The target is restriction endonuclease subunit R from a Bacteroidota bacterium; the sequence used here may be a single domain of that protein. The site spans a helix, neighbouring strands and their loops, and combines nonpolar side chains with several basic ones. The binder is a 65-residue minibinder that meets this surface with two helices.

Target sequence: MFDALNFPSYSFQIQEADRKKMIFDVVRKKFVILTPEEWVRQHVLHHLIYDKAYSASLLAVETGIKFQGMIRRCDIVAYKNNEPYLLVECKAPHILLSPEVVAQIARYQSVLKVPYLFISNGIRHLCLKRNETGRIEMCEEIPHFL

Starting binder: KQSELEDIIFILEAYYNQLESELYEVEKNGKNSDKAKTIKRFMKEAKESIKEIKNSKEYKELKKQ

The two are predicted to dock like this:
């Protein structure tokens, strides 16, 4: 059903219910409907946990962040020191990450001033960090938690 | 507001640089004209978007200070 993504291979729990494929979400601790976007989201979650040492307890999925009286929806948020540290935006693999799409995501999330932003459609990845001068720059990979 | 426009420009510049590096690797391997074609289109779109932001009235007033 779903093609290989530009991530390491992971072991997923997949089952079928009511003629729909379901995938176990290790953060939300339940099966959710396996869509192309969910396929990407679960890969990012596994990458964070197993390759970058993020604790599942410090990850939130499909959640809102309150910032200066506003709520911004995010696909994944990783917390560090009780603050949002990394924001992730997931797109289905067939959604091209054109500069227009990237700019739209950046405009929406930039007001949060979170240190890292990761945008992925599972094939193409863009990792951004805010440096010490406040300028946005590219990083090659999601930072290891520690 | 003024940092938002600069953030968008910085992000587009960063993406352009990533695309440029990818184009070099793809063309170095000599095969995937469809991938290279898409990368070139994205680079053009990024440059055009940056130019449009820099030519906007809002951005020009920001840089007068």
């Amino acid at each position: 059903m779903f093609d290989a993504l530009n991530f390491p291979s992971y072991s997923f729990q997949i089952q079928e219910a009511d003629r729909k494929k379901m995938i176990f979400d290790v953060v939300r601790k339940k099966f959710v409907i396996l869509t192309p976007e969910e396929w990407v989201r679960q890969h990012v979650l596994h990458h964070l946990i197993y390759d970058k040492a993020y604790s599942a307890s410090l990850l939130a999925v499909e959640t809102g962040i309150k910032f200066q009286g506003m709520i911004r929806r995010c696909d994944i948020v990783a917390y560090k020191n009780n603050e949002p540290y990394l924001l992730v935006e997931c797109k289905a693999p067939h959604i091209l990450l054109s500069p227009e799409v990237v700019a739209q995501i950046a405009r929406y999330q930039s007001v949060l001033k979170v240190p890292y932003l990761f945008i992925s459609n599972g094939i193409r990845h863009l990792c951004l960090k805010r440096n010490e001068t406040g300028r946005i720059e590219m990083c090659e990979e999601i930072p290891h938690f520690l | 507001k003024q940092s938002e426009l600069e953030d968008i420009i910085f992000i587009l510049e960063a993406y352009y640089n990533q695309l440029e590096s990818e184009l070099y690797e793809v063309e170095k391997n000599g095969k995937n004209s469809d991938k290279a074609k898409t990368i070139k289109r994205f680079m053009k779109e990024a440059k055009e978007s940056i130019k449009e932001i820099k030519n906007s009235k809002e951005y020009k007033e920001l840089k007068k200070q």

All structures and outcomes below are computational predictions, not measurements. Each design mutates the current lead, initially the starting binder, and is compared with it. Residues cited with numbers up to 65 belong to the binder, and those numbered 96 or higher belong to the target.

## Design 1: F10A

F10A removes a ring in the binder's first helix that rests against target R135. The mutant is predicted to grip the target about as tightly as the current lead does. A10 only grazes I136, which suggests that the ring's contact with R135 contributes little. The mutation is not kept.

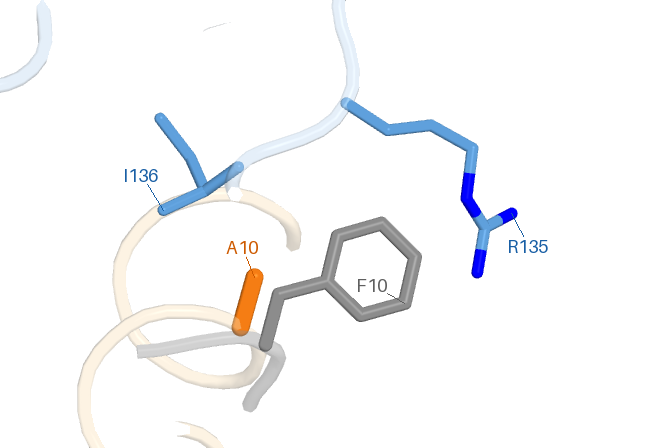
F10A beside target R135 and I136, with the old side chain in gray, the new one in orange and target residues in blue. Throughout, dashed lines are the polar contacts of just the one model drawn; the text follows the consensus of the predictions, so the two can differ.

## Design 2: Y15I + E22K

Binder Y15 hydrogen-bonds to the backbone of target L97 and lies among L97, P99, V102, R124 and L126, while E22 forms a salt bridge with R124. The model says Y15I + E22K greatly weakens the interface. No reliable bound arrangement emerges, and the pair is dropped. Isoleucine may fail to fill the space of the ring, and lysine may repel R124, but the two effects cannot be separated.

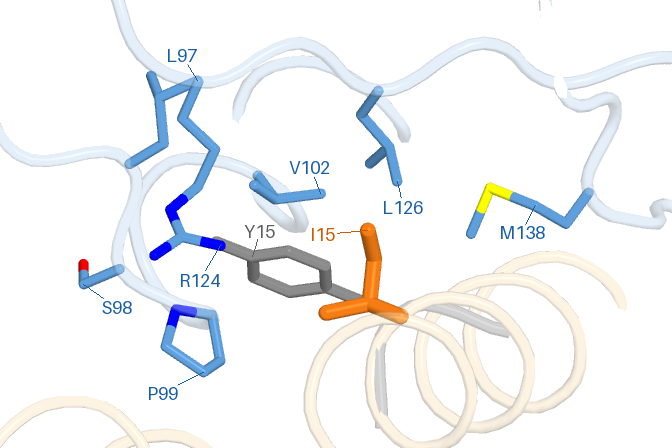
Y15I, with the variant superimposed on the earlier design's pose, among target L97, S98, P99, V102, R124, L126 and M138.

## Design 3: Q2T

Q2T alters a residue in the binder's N-terminal loop that has no persistent contact with the target. According to the model, it likely enhances binding. T2 hydrogen-bonds to target R130 and, through its own backbone, to K113, and binder D7 gains contact with S110. The shorter, branched side chain may help the terminus settle against this basic edge. This design becomes the current lead.

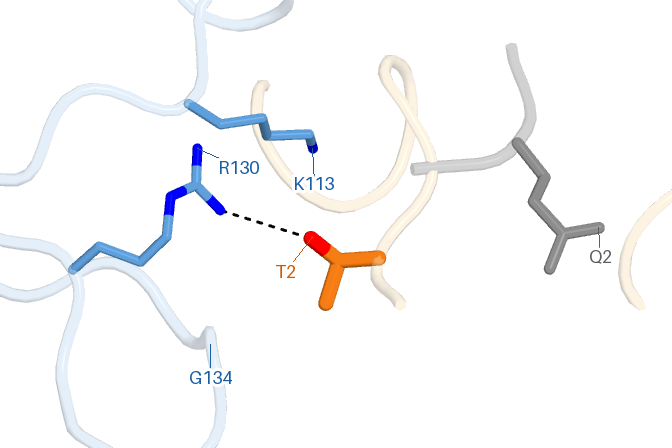
Q2T, with the old binder superimposed on the new pose, near target K113, R130 and G134.

## Design 4: E4R

E4R reverses the charge of a first-helix residue that lies against target R107 and forms a salt bridge with it. Once it is made, the binder is expected to hold on about as tightly as the current lead. R4 loses the salt bridge but lies along R107 and V111. The charge pair is probably dispensable, and the lead is unchanged.

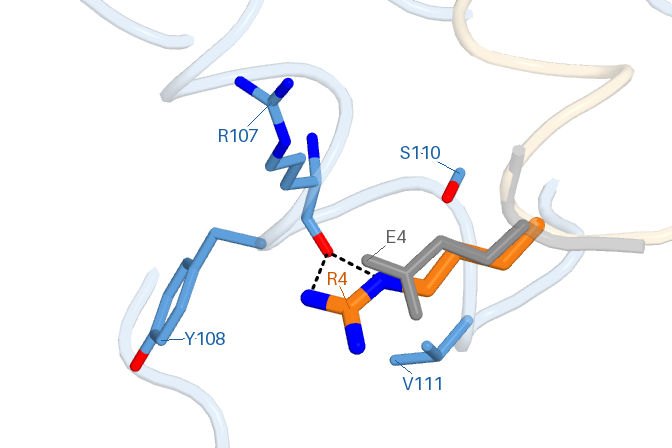
E4R with target R107, Y108, S110 and V111.

## Design 5: Y15P + R41Y

Binder Y15 bonds to the L97 backbone and contacts P99, V102, R124 and L126, whereas R41, in the second helix, only brushes target L96. In the model, Y15P + R41Y severely weakens the interface. The binder cannot be placed with confidence, and neither mutation is retained. Proline is the likelier cause, since it removes the ring and lacks the amide hydrogen that a helix uses, although R41Y may contribute.

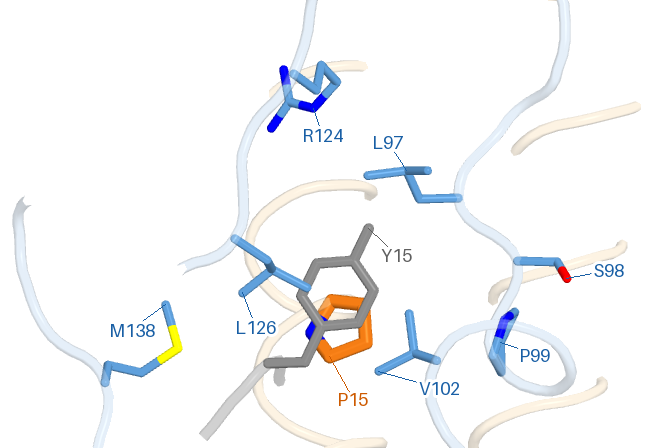
Y15P with target L97, S98, P99, V102, R124, L126 and M138.

## Design 6: I8Q

I8Q replaces a first-helix isoleucine that sits against A106 and R107 on the target helix. The prediction is that it likely diminishes binding. Q8 makes only glancing contact with A103 and R107. A long, flexible side chain with a polar tip probably fits between these helices less well than a compact, branched one. The lead keeps I8.

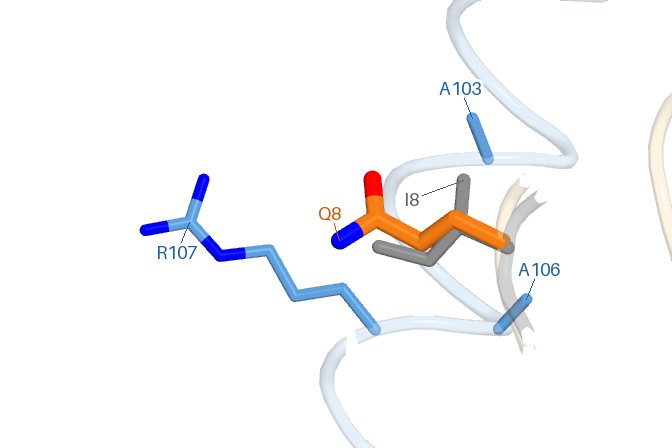
I8Q with target A103, A106 and R107.

## Design 7: L12V + F42R

Binder L12 contacts target P99 and A103, and F42, in the second helix, covers the stretch from L96 to P99. With L12V + F42R, the binder is predicted to grip far more loosely than the current lead. The model finds no dependable pose, and the pair is discarded. Shortening one side chain and charging the other may break up the nonpolar cover around P99, though either mutation could dominate.

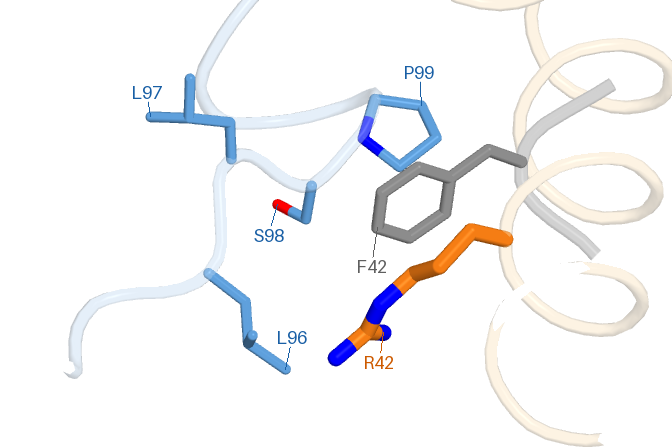
F42R with target L96, L97, S98 and P99.

## Design 8: F10Q + F42L

In the current lead, F10 touches target R135 and I136, and F42 spans L96, L97, S98 and P99. The model says F10Q + F42L leaves the interface about as strong as before. Q10 stays against R135 and hydrogen-bonds to the I136 backbone, while L42 retains L96 and S98. Elsewhere, I8 reaches A103, but T2 loses its hydrogen bonds and E13 its salt bridge with R135. Gains and losses may cancel, with leucine preserving enough nonpolar contact at position 42. The pair is not carried forward.

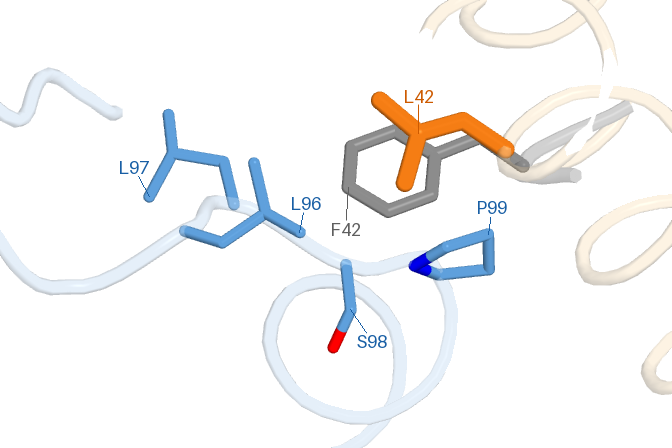
F42L with target L96, L97, S98 and P99.

## Design 9: I11A + Q18L

Both mutations fall in the first helix, where I11 contacts target A106, L128 and I136, and Q18 touches M138 and hydrogen-bonds to the H125 backbone. From what the model says, I11A + Q18L likely enhances binding. The new residues make only light contacts, A11 with V102, A106, L128 and I136, and L18 with R124, L126 and M138. T2 gains a hydrogen bond to the G134 backbone, D7 bonds to S110 and I8 meets A103, while T2 and D7 lose their links to K113.

The local contacts do not explain the gain. A smaller residue at 11 and a nonpolar one at 18 may let the helix seat differently, but neither can be credited alone. This design becomes the current lead.

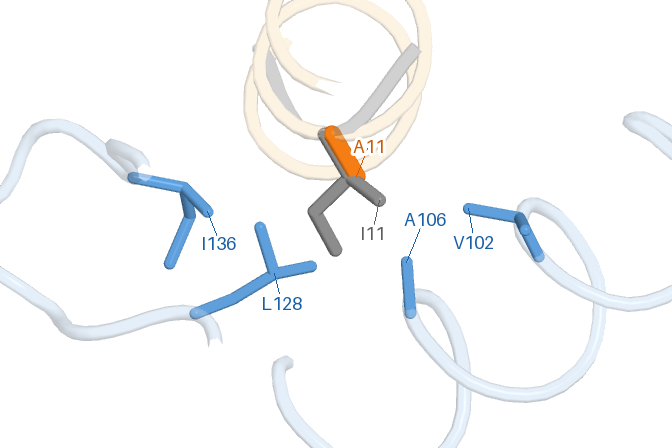
I11A with target V102, A106, L128 and I136.

## Design 10: K1Q

K1Q removes the side-chain charge of the binder's first residue, which makes no lasting contact with the target. The predicted grip is about as tight as that of the current lead. Q1 merely skims target K113, so the position is probably too peripheral to matter much. K1 is retained.

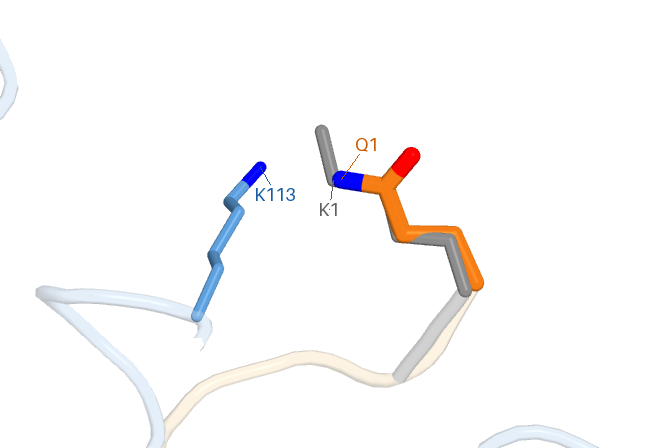
K1Q with target K113.

## Design 11: Y15F + S49I

Binder Y15 now hydrogen-bonds to R124 as well as the L97 backbone, and lies against L97, P99, V102, R124 and L126. S49, in the second helix, has no stable target partner. In the model, Y15F + S49I leaves the strength of the interface essentially intact. F15 lacks the hydrogen bonds but keeps P99 and V102, and I49 reaches P99 and E100. L12 picks up V102, and T2 loses its bond to G134. The tyrosine hydroxyl may be unnecessary, or the added contacts may offset its loss. The lead stays the same.

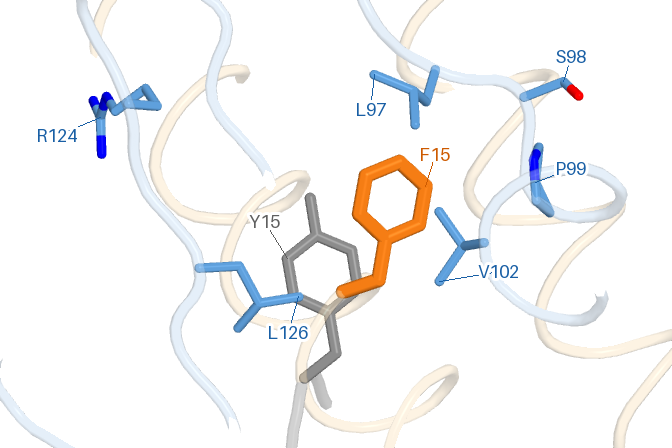
Y15F with target L97, S98, P99, V102, R124 and L126.

## Design 12: E4P

E4P removes the glutamate that rests on target R107 and pairs with its charge. The model indicates that this likely has no appreciable effect on binding. P4 makes marginal contact with S110, while T2 and D7 recover their links to K113. Proline is probably tolerated because position 4 lies in the first turn of the helix, where no backbone amide hydrogen is needed. The mutation is not adopted.

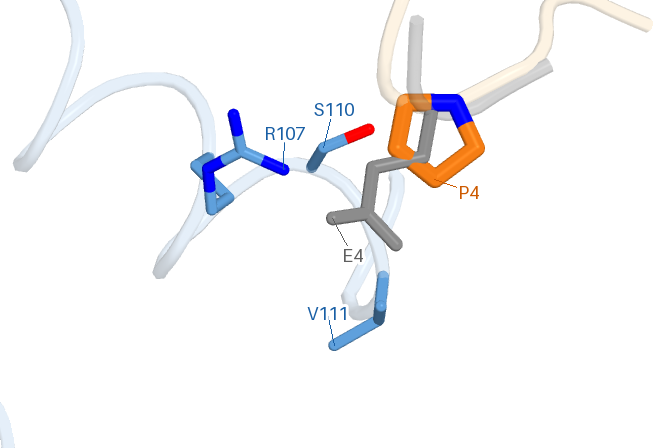
E4P with target R107, S110 and V111.

## Design 13: L12F + A14V

L12F + A14V enlarges two first-helix residues: L12, which faces target P99 and A103, and A14, which faces M138. Once both are made, the binder is expected to hold the target much more loosely than the current lead does. F12 keeps the same partners, and V14 adds L126. Contacts appear between F10 and E137, L18 and L126, and I39 and L96, while those of T2 with R130, I8 with A103 and F10 with R135 disappear. This redistribution suggests that extra bulk at one or both positions displaces the helix. The pair is dropped.

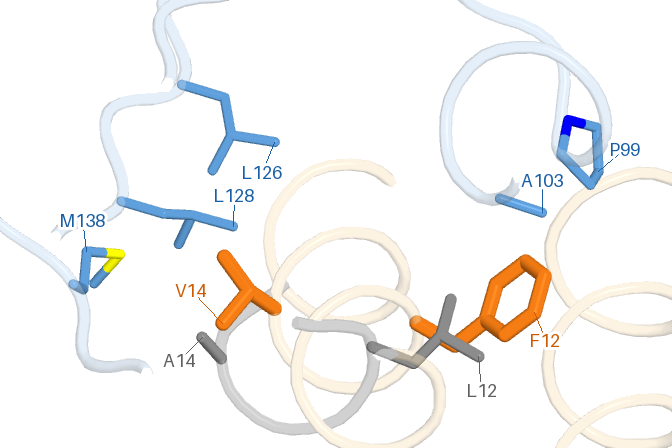
L12F + A14V with target P99, A103, L126, L128 and M138.

## Design 14: F10A + Y15F

F10A removes the ring lying on target R135 and I136, and Y15F removes the hydroxyl from a residue that hydrogen-bonds to L97 and R124. According to the model, the pair likely enhances binding. A10 sits against I136, and F15 contacts L97, S98, P99, V102, R124 and L126. L18 settles onto R124 and L126, and D7 regains its salt bridge with K113, although the T2 bond to G134 and the E13 salt bridge with R135 are lost.

The ring at 15 therefore seems to matter more than its hydroxyl. Neither mutation accompanies a gain in its earlier setting, so the benefit may depend on their combination or on the surrounding sequence. This design becomes the current lead.

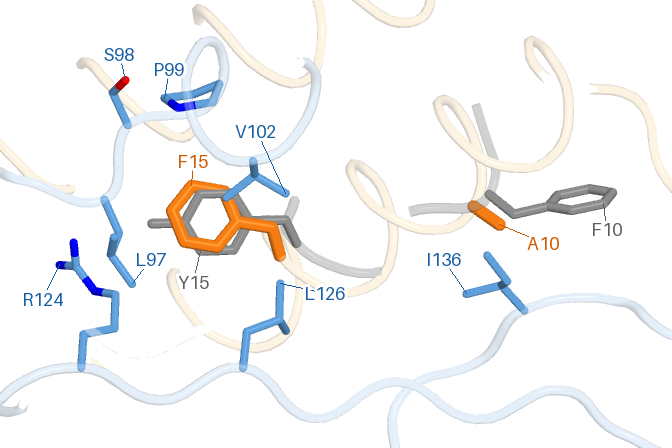
F10A + Y15F with target L97, S98, P99, V102, R124, L126 and I136.

## Design 15: I8T

I8T puts a smaller, more polar residue where isoleucine contacts target A103, A106 and R107. The modelled grip is about as tight as that of the current lead. T8 retains only A103. Unlike glutamine, threonine shares the β-branched shape of isoleucine, which suggests that compactness matters more here than a wholly nonpolar surface. I8 remains in the lead.

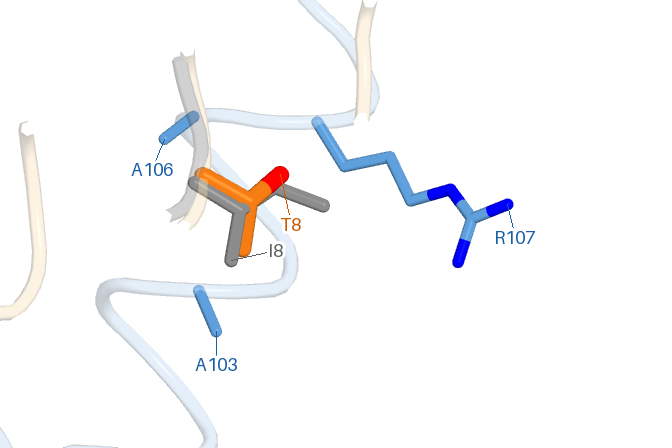
I8T with target A103, A106 and R107.

## Design 16: S49I

S49I, now made alone, replaces the second-helix serine that has no consistent target contact. The model says it leaves interface strength about the same. I49 rests on target P99, and L12 gains V102. Additional nonpolar contact at this margin appears to offer little, and the mutation is not kept.

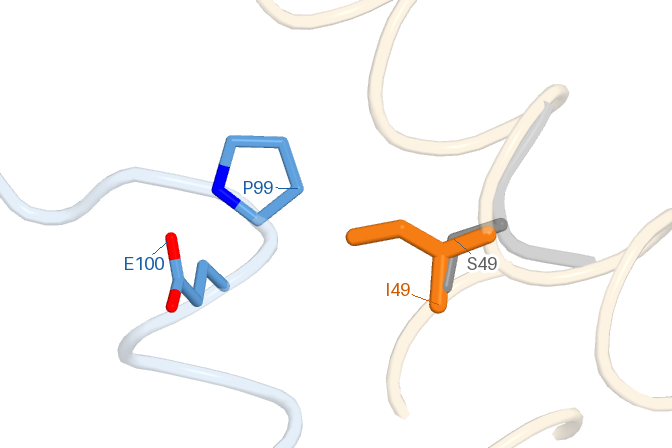
S49I with target P99 and E100.

## Final design and preferences of the site

The best design overall is design 14, which carries Q2T + F10A + I11A + Y15F + Q18L. It is predicted to bind far better than the starting binder, and its interface is modelled with confidence.

Final binder: KTSELEDIIAALEAFYNLLESELYEVEKNGKNSDKAKTIKRFMKEAKESIKEIKNSKEYKELKKQ

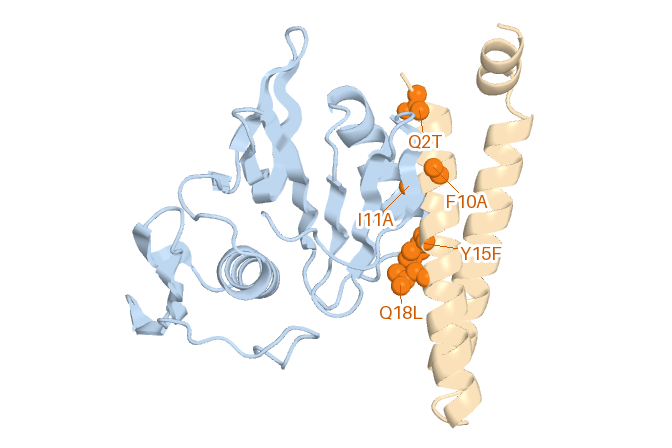
The whole final complex, with the target in pale blue, the binder in pale orange and side chains that differ from the start as orange spheres.

The predictions favor a nonpolar cluster around target P99, built from an aromatic ring at binder position 15, leucine at 12 and phenylalanine or leucine at 42, with E45 and A46 alongside. Facing the target strands, they favor alanine at 10, 11 and 14 and leucine at 18, although these preferences rest on paired mutations. Position 8 suits a compact, branched residue. Polar contacts flank this core: T2 and D7 engage target K113 and R130, and E22 pairs with R124. Positions 1, 4 and 49 tolerate the substitutions tried.

The predictions disfavor glutamine at 8 and added bulk at 12 and 14 together. They also disfavor the combinations that remove the ring at 15, or that place a charge at 42 while shortening L12.